# Designing a minibinder against an Actinomycetes nitroreductase

The target is a nitroreductase from Actinomycetes.

Target sequence: MSDWNQQIIDEFRANGGDVRTNGFGRGLVLLHHRGARTGTERVSPVAGIRVDEDTWLAAASKGGAPDNPAWFHNLLAHPDVEIETPDDGTVPVRATQLVGAERDAAWARFTERSEGFRSYEQRTTRTIPVLQLTRRQA

Starting minibinder sequence: NKRKLTKEEINKLMDPMVPILDEAEKKGATDDEKMAIFLKELEELKKKRPDADFSKFKKIAMGYFIN

Here is the predicted structure of the unmutated complex.
């Protein structure tokens, strides 16, 4: 785990999800995910959009890199995970990949919130996947 | 004194860096090694544009490093 990611995680946990470093504010979730082949558990800070009481969105944008991030593949392989959230603490969720028009509508929420996501889209030829994270019953 | 770079300018400067970092990852680079590559490239950009203010560059570039 990089020093940078760990600094963000520590700040998130210390400040109730408010990350002042780089001005992320309350726009992150901490994604707990399991390696697709190894089973190794990891925690990654990712941009998350809460769409209702039970639903969050995460975009596998990776700054517009040519390849999808590892956490995208991990969530497809092991979709029942937890996220740490600013308002609701740790929430068990199930990841599903949005496709077609549902993916496009979800992606628009990211590009409407930040021009950076448009730059990511322009930088790559891959269609950036969007995962829906839906609260599971404990 | 120094001219602030716009978001658009920073994103254009990031365009060639992102695939370099991704290729390094495919060859086994750690997150620390990728950060070192990024910082080296940033120092080269600063040399080419000594009149530009790069204070917001890292913030905008972090979209790659936040997984």
């Amino acid at each position: 785990m990089s020093d940078w990611n760990q600094q963000i995680i520590d700040e998130f946990r210390a400040n109730g999800g408010d990350v002042r470093t780089n001005g992320f504010g309350r726009g992150l979730v901490l994604l707990h995910h399991r390696g697709a082949r190894t089973g190794t558990e990891r925690v990654s800070p990712v941009a998350g959009i809460r769409v209702d009481e039970d639903t969050w969105l995460a975009a596998a944008s990776k700054g517009g890199a040519p390849d999808n991030p590892a956490w995208f593949h991990n969530l497809l392989a092991h979709p029942d995970v937890e996220i740490e959230t600013p308002d609701d603490g740790t929430v068990p969720v199930r990841a599903t990949q949005l496709v077609g028009a549902e993916r496009d509508a979800a992606w628009a929420r990211f590009t409407e919130r930040s021009e950076g996501f448009r730059s990511y889209e322009q930088r790559t030829t891959r269609t950036i996947p969007v995962l829906q994270l839906t609260r599971r019953q404990a | 004194n120094k001219r602030k770079l716009t978001k658009e300018e920073i994103n254009k400067l990031m365009d060639p860096m992102v695939p370099i970092l991704d290729e390094a990852e495919k060859k086994g680079a750690t997150d620390d090694e990728k950060m070192a590559i990024f910082l080296k490239e940033l120092e080269e950009l600063k040399k080419k544009r000594p009149d530009a203010d790069f204070s917001k560059f890292k913030k905008i570039a972090m979209g790659y490093f936040i997984n």

All structures and binding outcomes described here are computed predictions, not measurements.

## The target's N-terminus and the loop around its Lys62

The first variant carries D31F in binder helix 2, where Asp31 rests against target Ser2. Predicted binding is essentially unchanged, so the starting design remains the running best. Phe31 lies against target Trp4 and Asn5 instead, apparently trading one contact for others of similar worth.

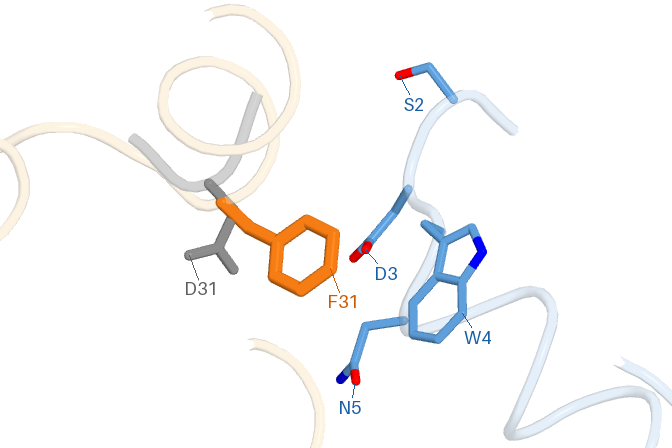
D31F beside target Ser2, Trp4 and Asn5, with the old side chain gray, the new one orange and target residues blue. Dashes in these pictures mark polar contacts in a single prediction; the text follows the consensus of the predictions, so the two can differ.

Next come D15E, K26Q and Y64F. In binder helix 1, Asp15 and Lys26 form salt bridges with target Arg123 and Asp67, respectively; in helix 3, Tyr64 lies against target Lys62 and Ala65. The combination is predicted to weaken binding and is dropped. The variant cannot be placed reliably on the target, so the longer acid, the lost charge and the missing hydroxyl all remain possible causes.

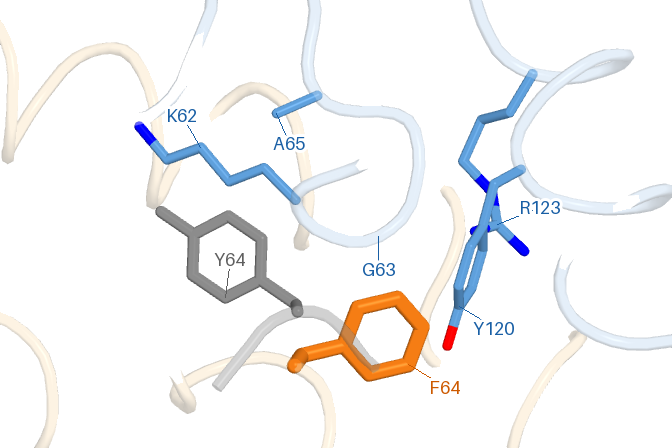
Y64F with target Lys62, Ala65, Tyr120 and Arg123.

Another variant combines D22L, K26Y and D32E. Binder Asp22, in helix 1, pairs with target Lys62, touches Ala65, Pro66 and Asp67, and hydrogen-bonds to the backbone of Asp67 despite their like charges. Binder Lys26 pairs with that same Asp67, while Asp32 in helix 2 sits near target Asp3. The result is a large predicted loss. No dependable binding arrangement emerges; bulky, uncharged side chains may suit this charged loop poorly.

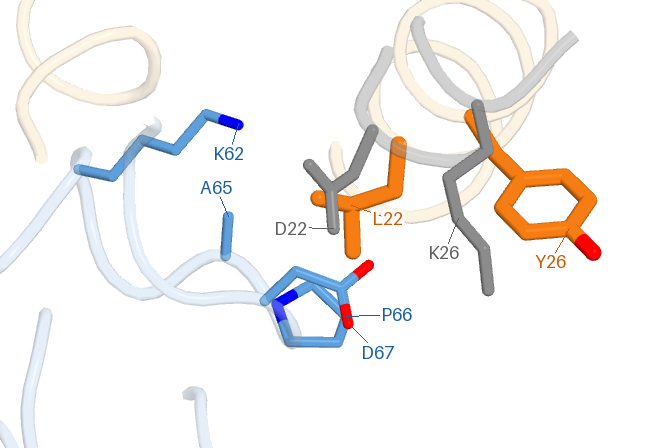
D22L and K26Y laid onto the earlier design's pose, near target Lys62, Pro66 and Asp67.

D15Y, D22Q and M62L change the binder acids that pair with target Arg123 and Lys62, along with a helix 3 methionine touching target Trp4 and Asn22. Predicted binding is sharply reduced, and the new contacts are uncertain. Removing both negative charges could be responsible, though the branched leucine may also fit less well than flexible methionine.

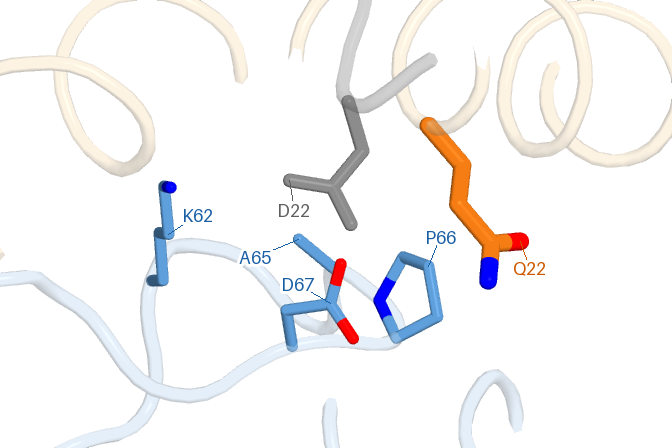
D22Q with target Lys62, Ala65, Pro66 and Asp67.

K26N, G63H and I66Y follow. Binder Lys26 pairs with target Asp67; in helix 3, binder Gly63 shares a backbone hydrogen bond with the target's own Gly63, and Ile66 nestles against target Phe24, Pro45 and Val46. This variant is predicted to bind worse. Its placement is unresolved, but crowding is plausible: glycine lets backbones approach closely, and both helix 3 mutations add rings.

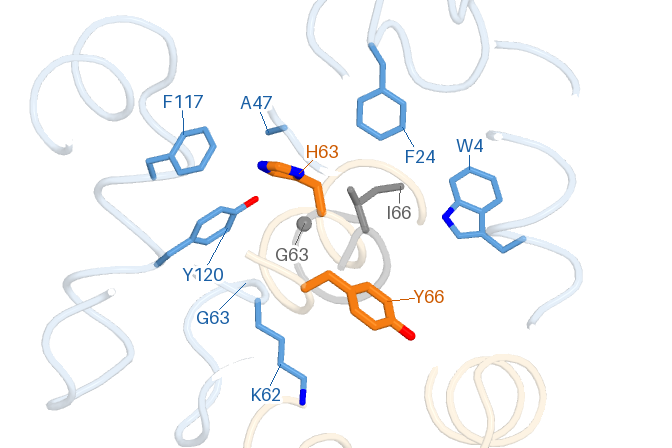
I66Y and G63H laid onto the earlier design's pose, among target Trp4, Phe24, Gly63 and Tyr120.

With D15S, D22P and K58M, the binder's partners for target Arg123 and Lys62 change again, as does Lys58 in helix 3, which only grazes target Trp4 and Asn22. The set is predicted to be damaging, and the starting design still stands. There is no trustworthy complex to inspect. Besides the lost charges, proline may disturb helix 1, since it lacks the backbone NH needed for helical hydrogen bonding.

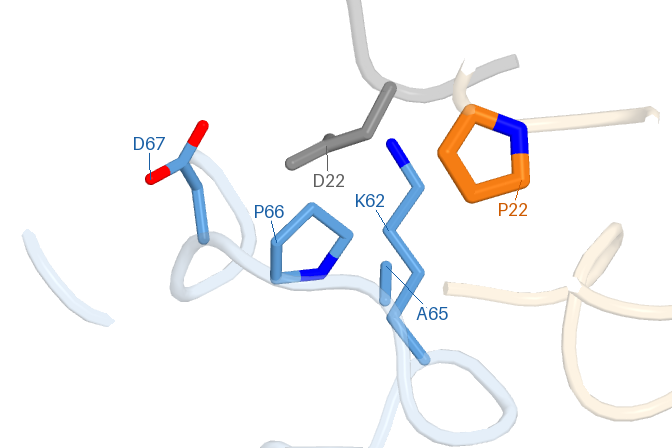
D22P beside target Lys62, Ala65, Pro66 and Asp67.

D22E alone adds a methylene to the binder acid lying between target Lys62 and Asp67. It is predicted to strengthen binding greatly and becomes the running best. Glu22 keeps the salt bridge to target Lys62 and the contacts with Ala65 and Pro66. It no longer touches or hydrogen-bonds to Asp67, although their charges remain close.

Elsewhere, binder Lys7 gains a salt bridge to target Glu115, and binder Met14 and Asp32 meet target Arg123 and Asp3, respectively. Binder Lys26, Lys59 and Ile66 lose their respective interactions with target Asp67, Asn22 and Pro45. The gain belongs to this mutation, but it may arise from the whole binder settling differently.

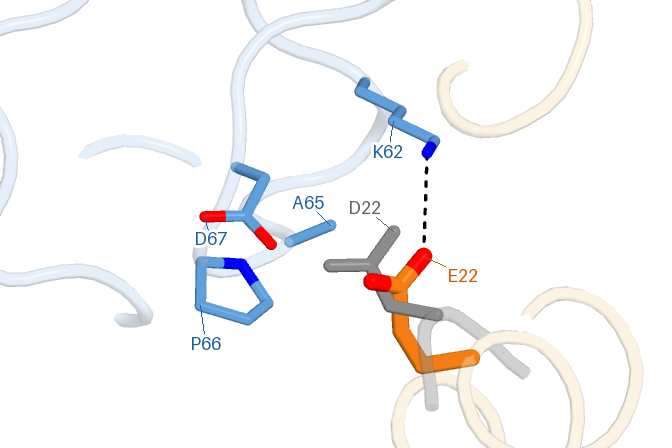
D22E facing target Lys62, Ala65, Pro66 and Asp67.

## Binder helices 1 and 3 across the target face

On the new running best, D15N, K56M and M62H are made together. Binder Asp15 pairs with target Arg123, Lys56 in helix 3 pairs with target Glu115, and Met62 now touches target Asn22 and Phe24. A large predicted loss follows, without a reliable model of the complex. Neutralizing the salt bridges and putting a polar ring beside target Phe24 could each contribute.

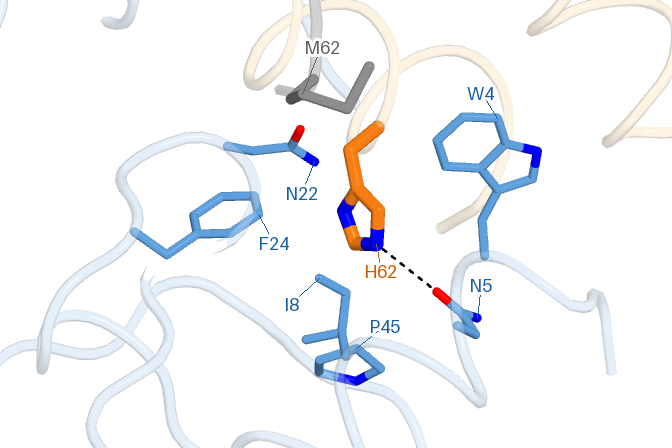
M62H among target Trp4, Ile8, Asn22 and Phe24.

K59R and Y64W both lie in binder helix 3, where Lys59 brushes target Asn22, Gly23 and Tyr120, and Tyr64 leans on target Lys62 and Ala65. The pair is predicted to be very damaging and is not kept. Arg59 makes only glancing contact, while Trp64 retains target Ala65 but loses Lys62. Binder Glu22 loses its salt bridge, and both it and Val18 leave target Ala65, although binder Ile66 regains target Pro45. The larger indole may push helix 1 away from the loop.

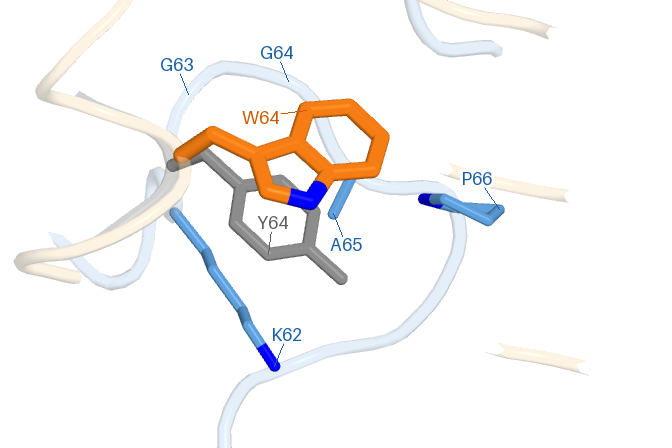
Y64W beside the target loop from Lys62 to Pro66.

K12A, E22T and K59R form the next variant. Binder Lys12, in helix 1, has no lasting target contact; Glu22 engages target Lys62, Ala65 and Pro66 near Asp67; and Lys59 skims target Asn22, Gly23 and Tyr120. Predicted binding is improved, and all three mutations are carried forward.

Thr22 touches only target Pro66, Ala12 stays clear of the target, and Arg59 remains peripheral. Binder Lys7 loses its bridge to target Glu115, and binder Asp32 lies less snugly against target Asp3. Relief of repulsion from target Asp67 may outweigh these losses, or alanine may stabilize the helix, but neither effect is isolated. A salt bridge from binder position 22 is evidently dispensable here.

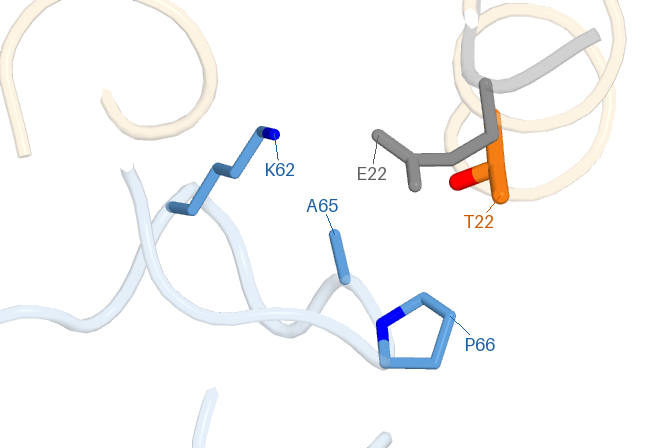
E22T with target Lys62, Ala65 and Pro66.

## The binder's C-terminus and its surroundings

D32N, F65Y and N67D come next. Binder Asp32 touches target Ser2 and hydrogen-bonds to the backbone of Asp3, while binder Phe65 rests on target Trp4. The binder's terminal Asn67 hydrogen-bonds to target Ser61 and, through its backbone, Trp71, and also contacts Phe117. This variant is predicted to bind much worse.

Asn32 now bonds to the backbone of target Trp4, and binder Asp67 to target Trp71 and the backbones of Ser61 and Lys62. However, Tyr65 scarcely reaches Trp4, binder Met62 leaves target Phe24, and hydrogen bonds to target Asn22 and Ala47 disappear. The new polar contacts seem unable to repay the disruption around them.

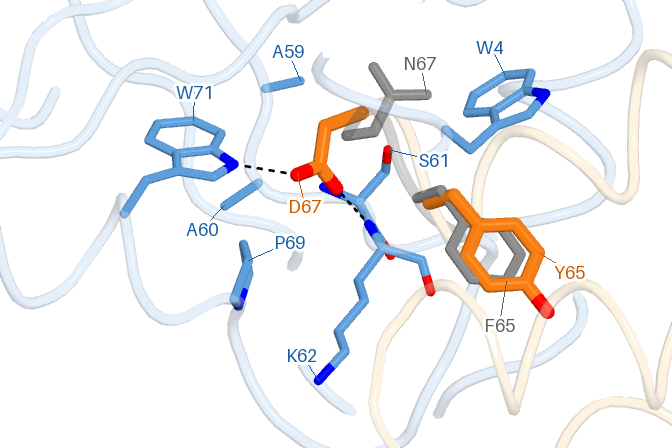
N67D and F65Y with target Trp4, Ser61, Lys62 and Trp71.

E25D and Y64D alter binder residues that meet target Lys62: Glu25 in helix 1 forms a salt bridge with it, and Tyr64 covers it and Ala65. Predicted binding is greatly reduced, with no convincing placement of the binder. The shorter acid may fail to reach the lysine, and aspartate probably cannot replace the broad surface of a ring.

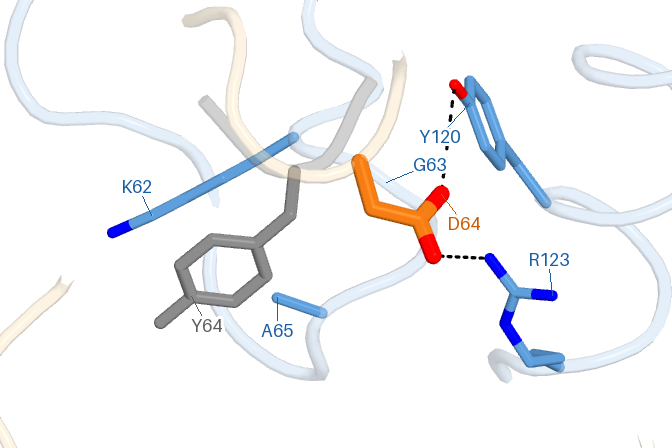
Y64D near target Lys62, Ala65, Tyr120 and Arg123.

P16A replaces a helix 1 proline with no stable target contact, while R59K restores lysine where binder Arg59 lightly touches target Asn22, Gly23 and Tyr120. The pair is predicted to be tolerated, leaving the running best as it is. Lys59 hydrogen-bonds to the backbone of target Gly23, but binder Lys58 loses its bond to target Asn22 and binder Asn67 loosens against target Ser61. These changes may roughly cancel.

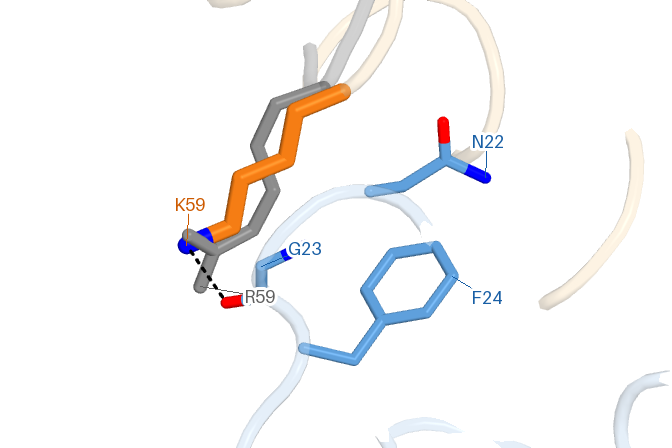
R59K beside target Asn22, Gly23 and Phe24.

N11Q, I66G and N67I involve both ends of the binder. Asn11 in helix 1 hydrogen-bonds to target Ser119; Ile66 contacts target Trp4 and Phe24 and shares a backbone bond with Ala47; and Asn67 engages target Ser61, Trp71 and Phe117. Together they are predicted to weaken binding severely. The resulting contacts cannot be assigned, but glycine removes a hydrophobic side chain and may fray the helix, while isoleucine cannot make asparagine's side-chain hydrogen bonds.

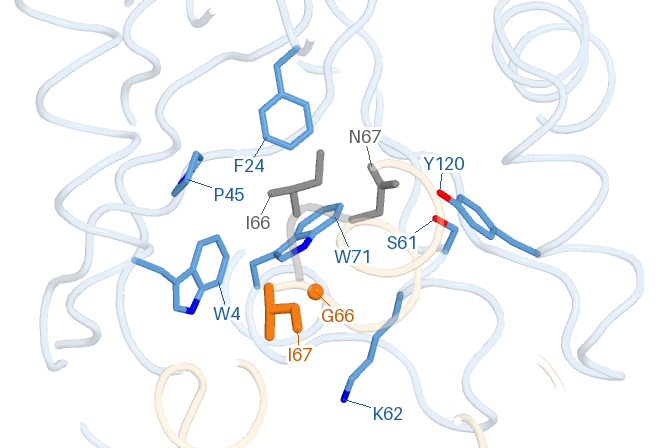
N67I and I66G laid onto the earlier design's pose, with target Trp4, Phe24, Ser61 and Trp71.

## Around target Asn22 and Glu115

K58R changes the binder lysine that hydrogen-bonds to target Asn22. Predicted binding is about the same, and the mutation is not retained. Arg58 preserves the bond and also lies against Asn22, suggesting that either donor serves and that the extra contact adds little.

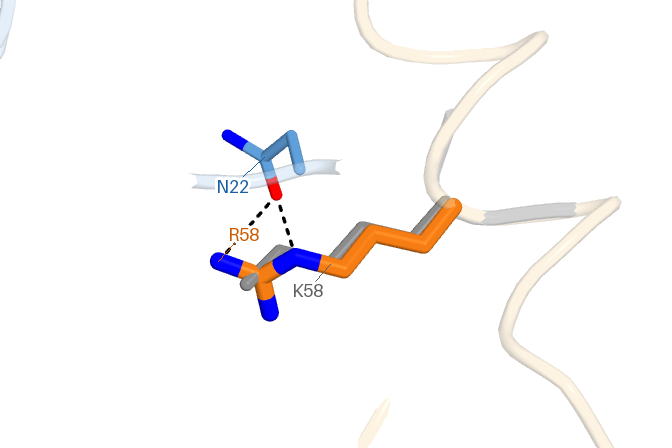
K58R beside target Asn22.

K7M and K58H pair a change in binder helix 1, where Lys7 now hardly reaches target Glu115, with another replacement of the lysine bonded to target Asn22. The outcome is a predicted gain, and this variant becomes the running best. Met7 lies against Glu115, and His58 keeps the hydrogen bond.

Binder Arg59 and Ile66 settle against target Asn22 and Pro45, respectively. Binder Asn67 takes over from Ile66 in bonding to the backbone of target Ala47, while sitting less closely against Ser61. Methionine may suit the hydrocarbon part of the glutamate, but the benefit cannot be assigned to either mutation alone.

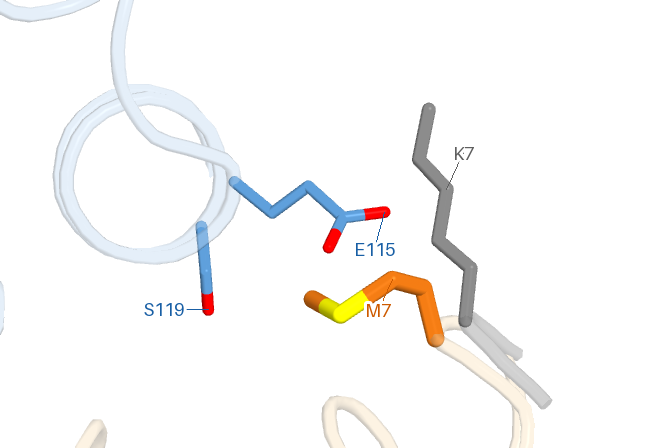
K7M with target Glu115 and Ser119.

## The whole interface

The overall best design carries K7M, K12A, D22T (by way of glutamate), K58H and K59R. It is predicted to bind far better than the start, and its interface is modelled with confidence.

Final sequence: NKRKLTMEEINALMDPMVPILTEAEKKGATDDEKMAIFLKELEELKKKRPDADFSKFHRIAMGYFIN

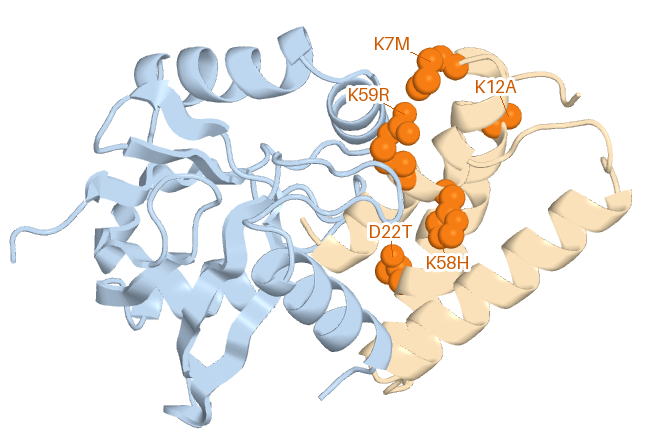
The final complex, with the target pale blue, the binder pale orange and side chains that differ from the start as orange spheres.

The predictions favor a hydrophobic patch of binder Met35, Met62, Phe65 and Ile66 over the surface formed by target Trp4, Phe24 and Pro45. Nearby, they favor keeping binder Gly63 for close backbone contact, Tyr64 against target Lys62 and Ala65, Ile60 against target Gly116 and Tyr120, and a neutral, polar Asn67 at the terminus. Binder Asp15, Glu25 and Lys56 complement the charges of target Arg123, Lys62 and Glu115, and binder Asn11 bonds to target Ser119. These preferences rest on modelled contacts and combined mutations, so their individual weights are uncertain.

There is more freedom at binder position 58, which accepts several hydrogen-bonding side chains, at 59, which takes lysine or arginine, and at 7, which accommodates methionine. At binder position 22, the predictions favor glutamate over aspartate, and threonine within the combination tested. They argue against removing several salt bridges at once, adding bulk at binder positions 63 and 64, or stripping hydrophobic contact from the end of helix 3.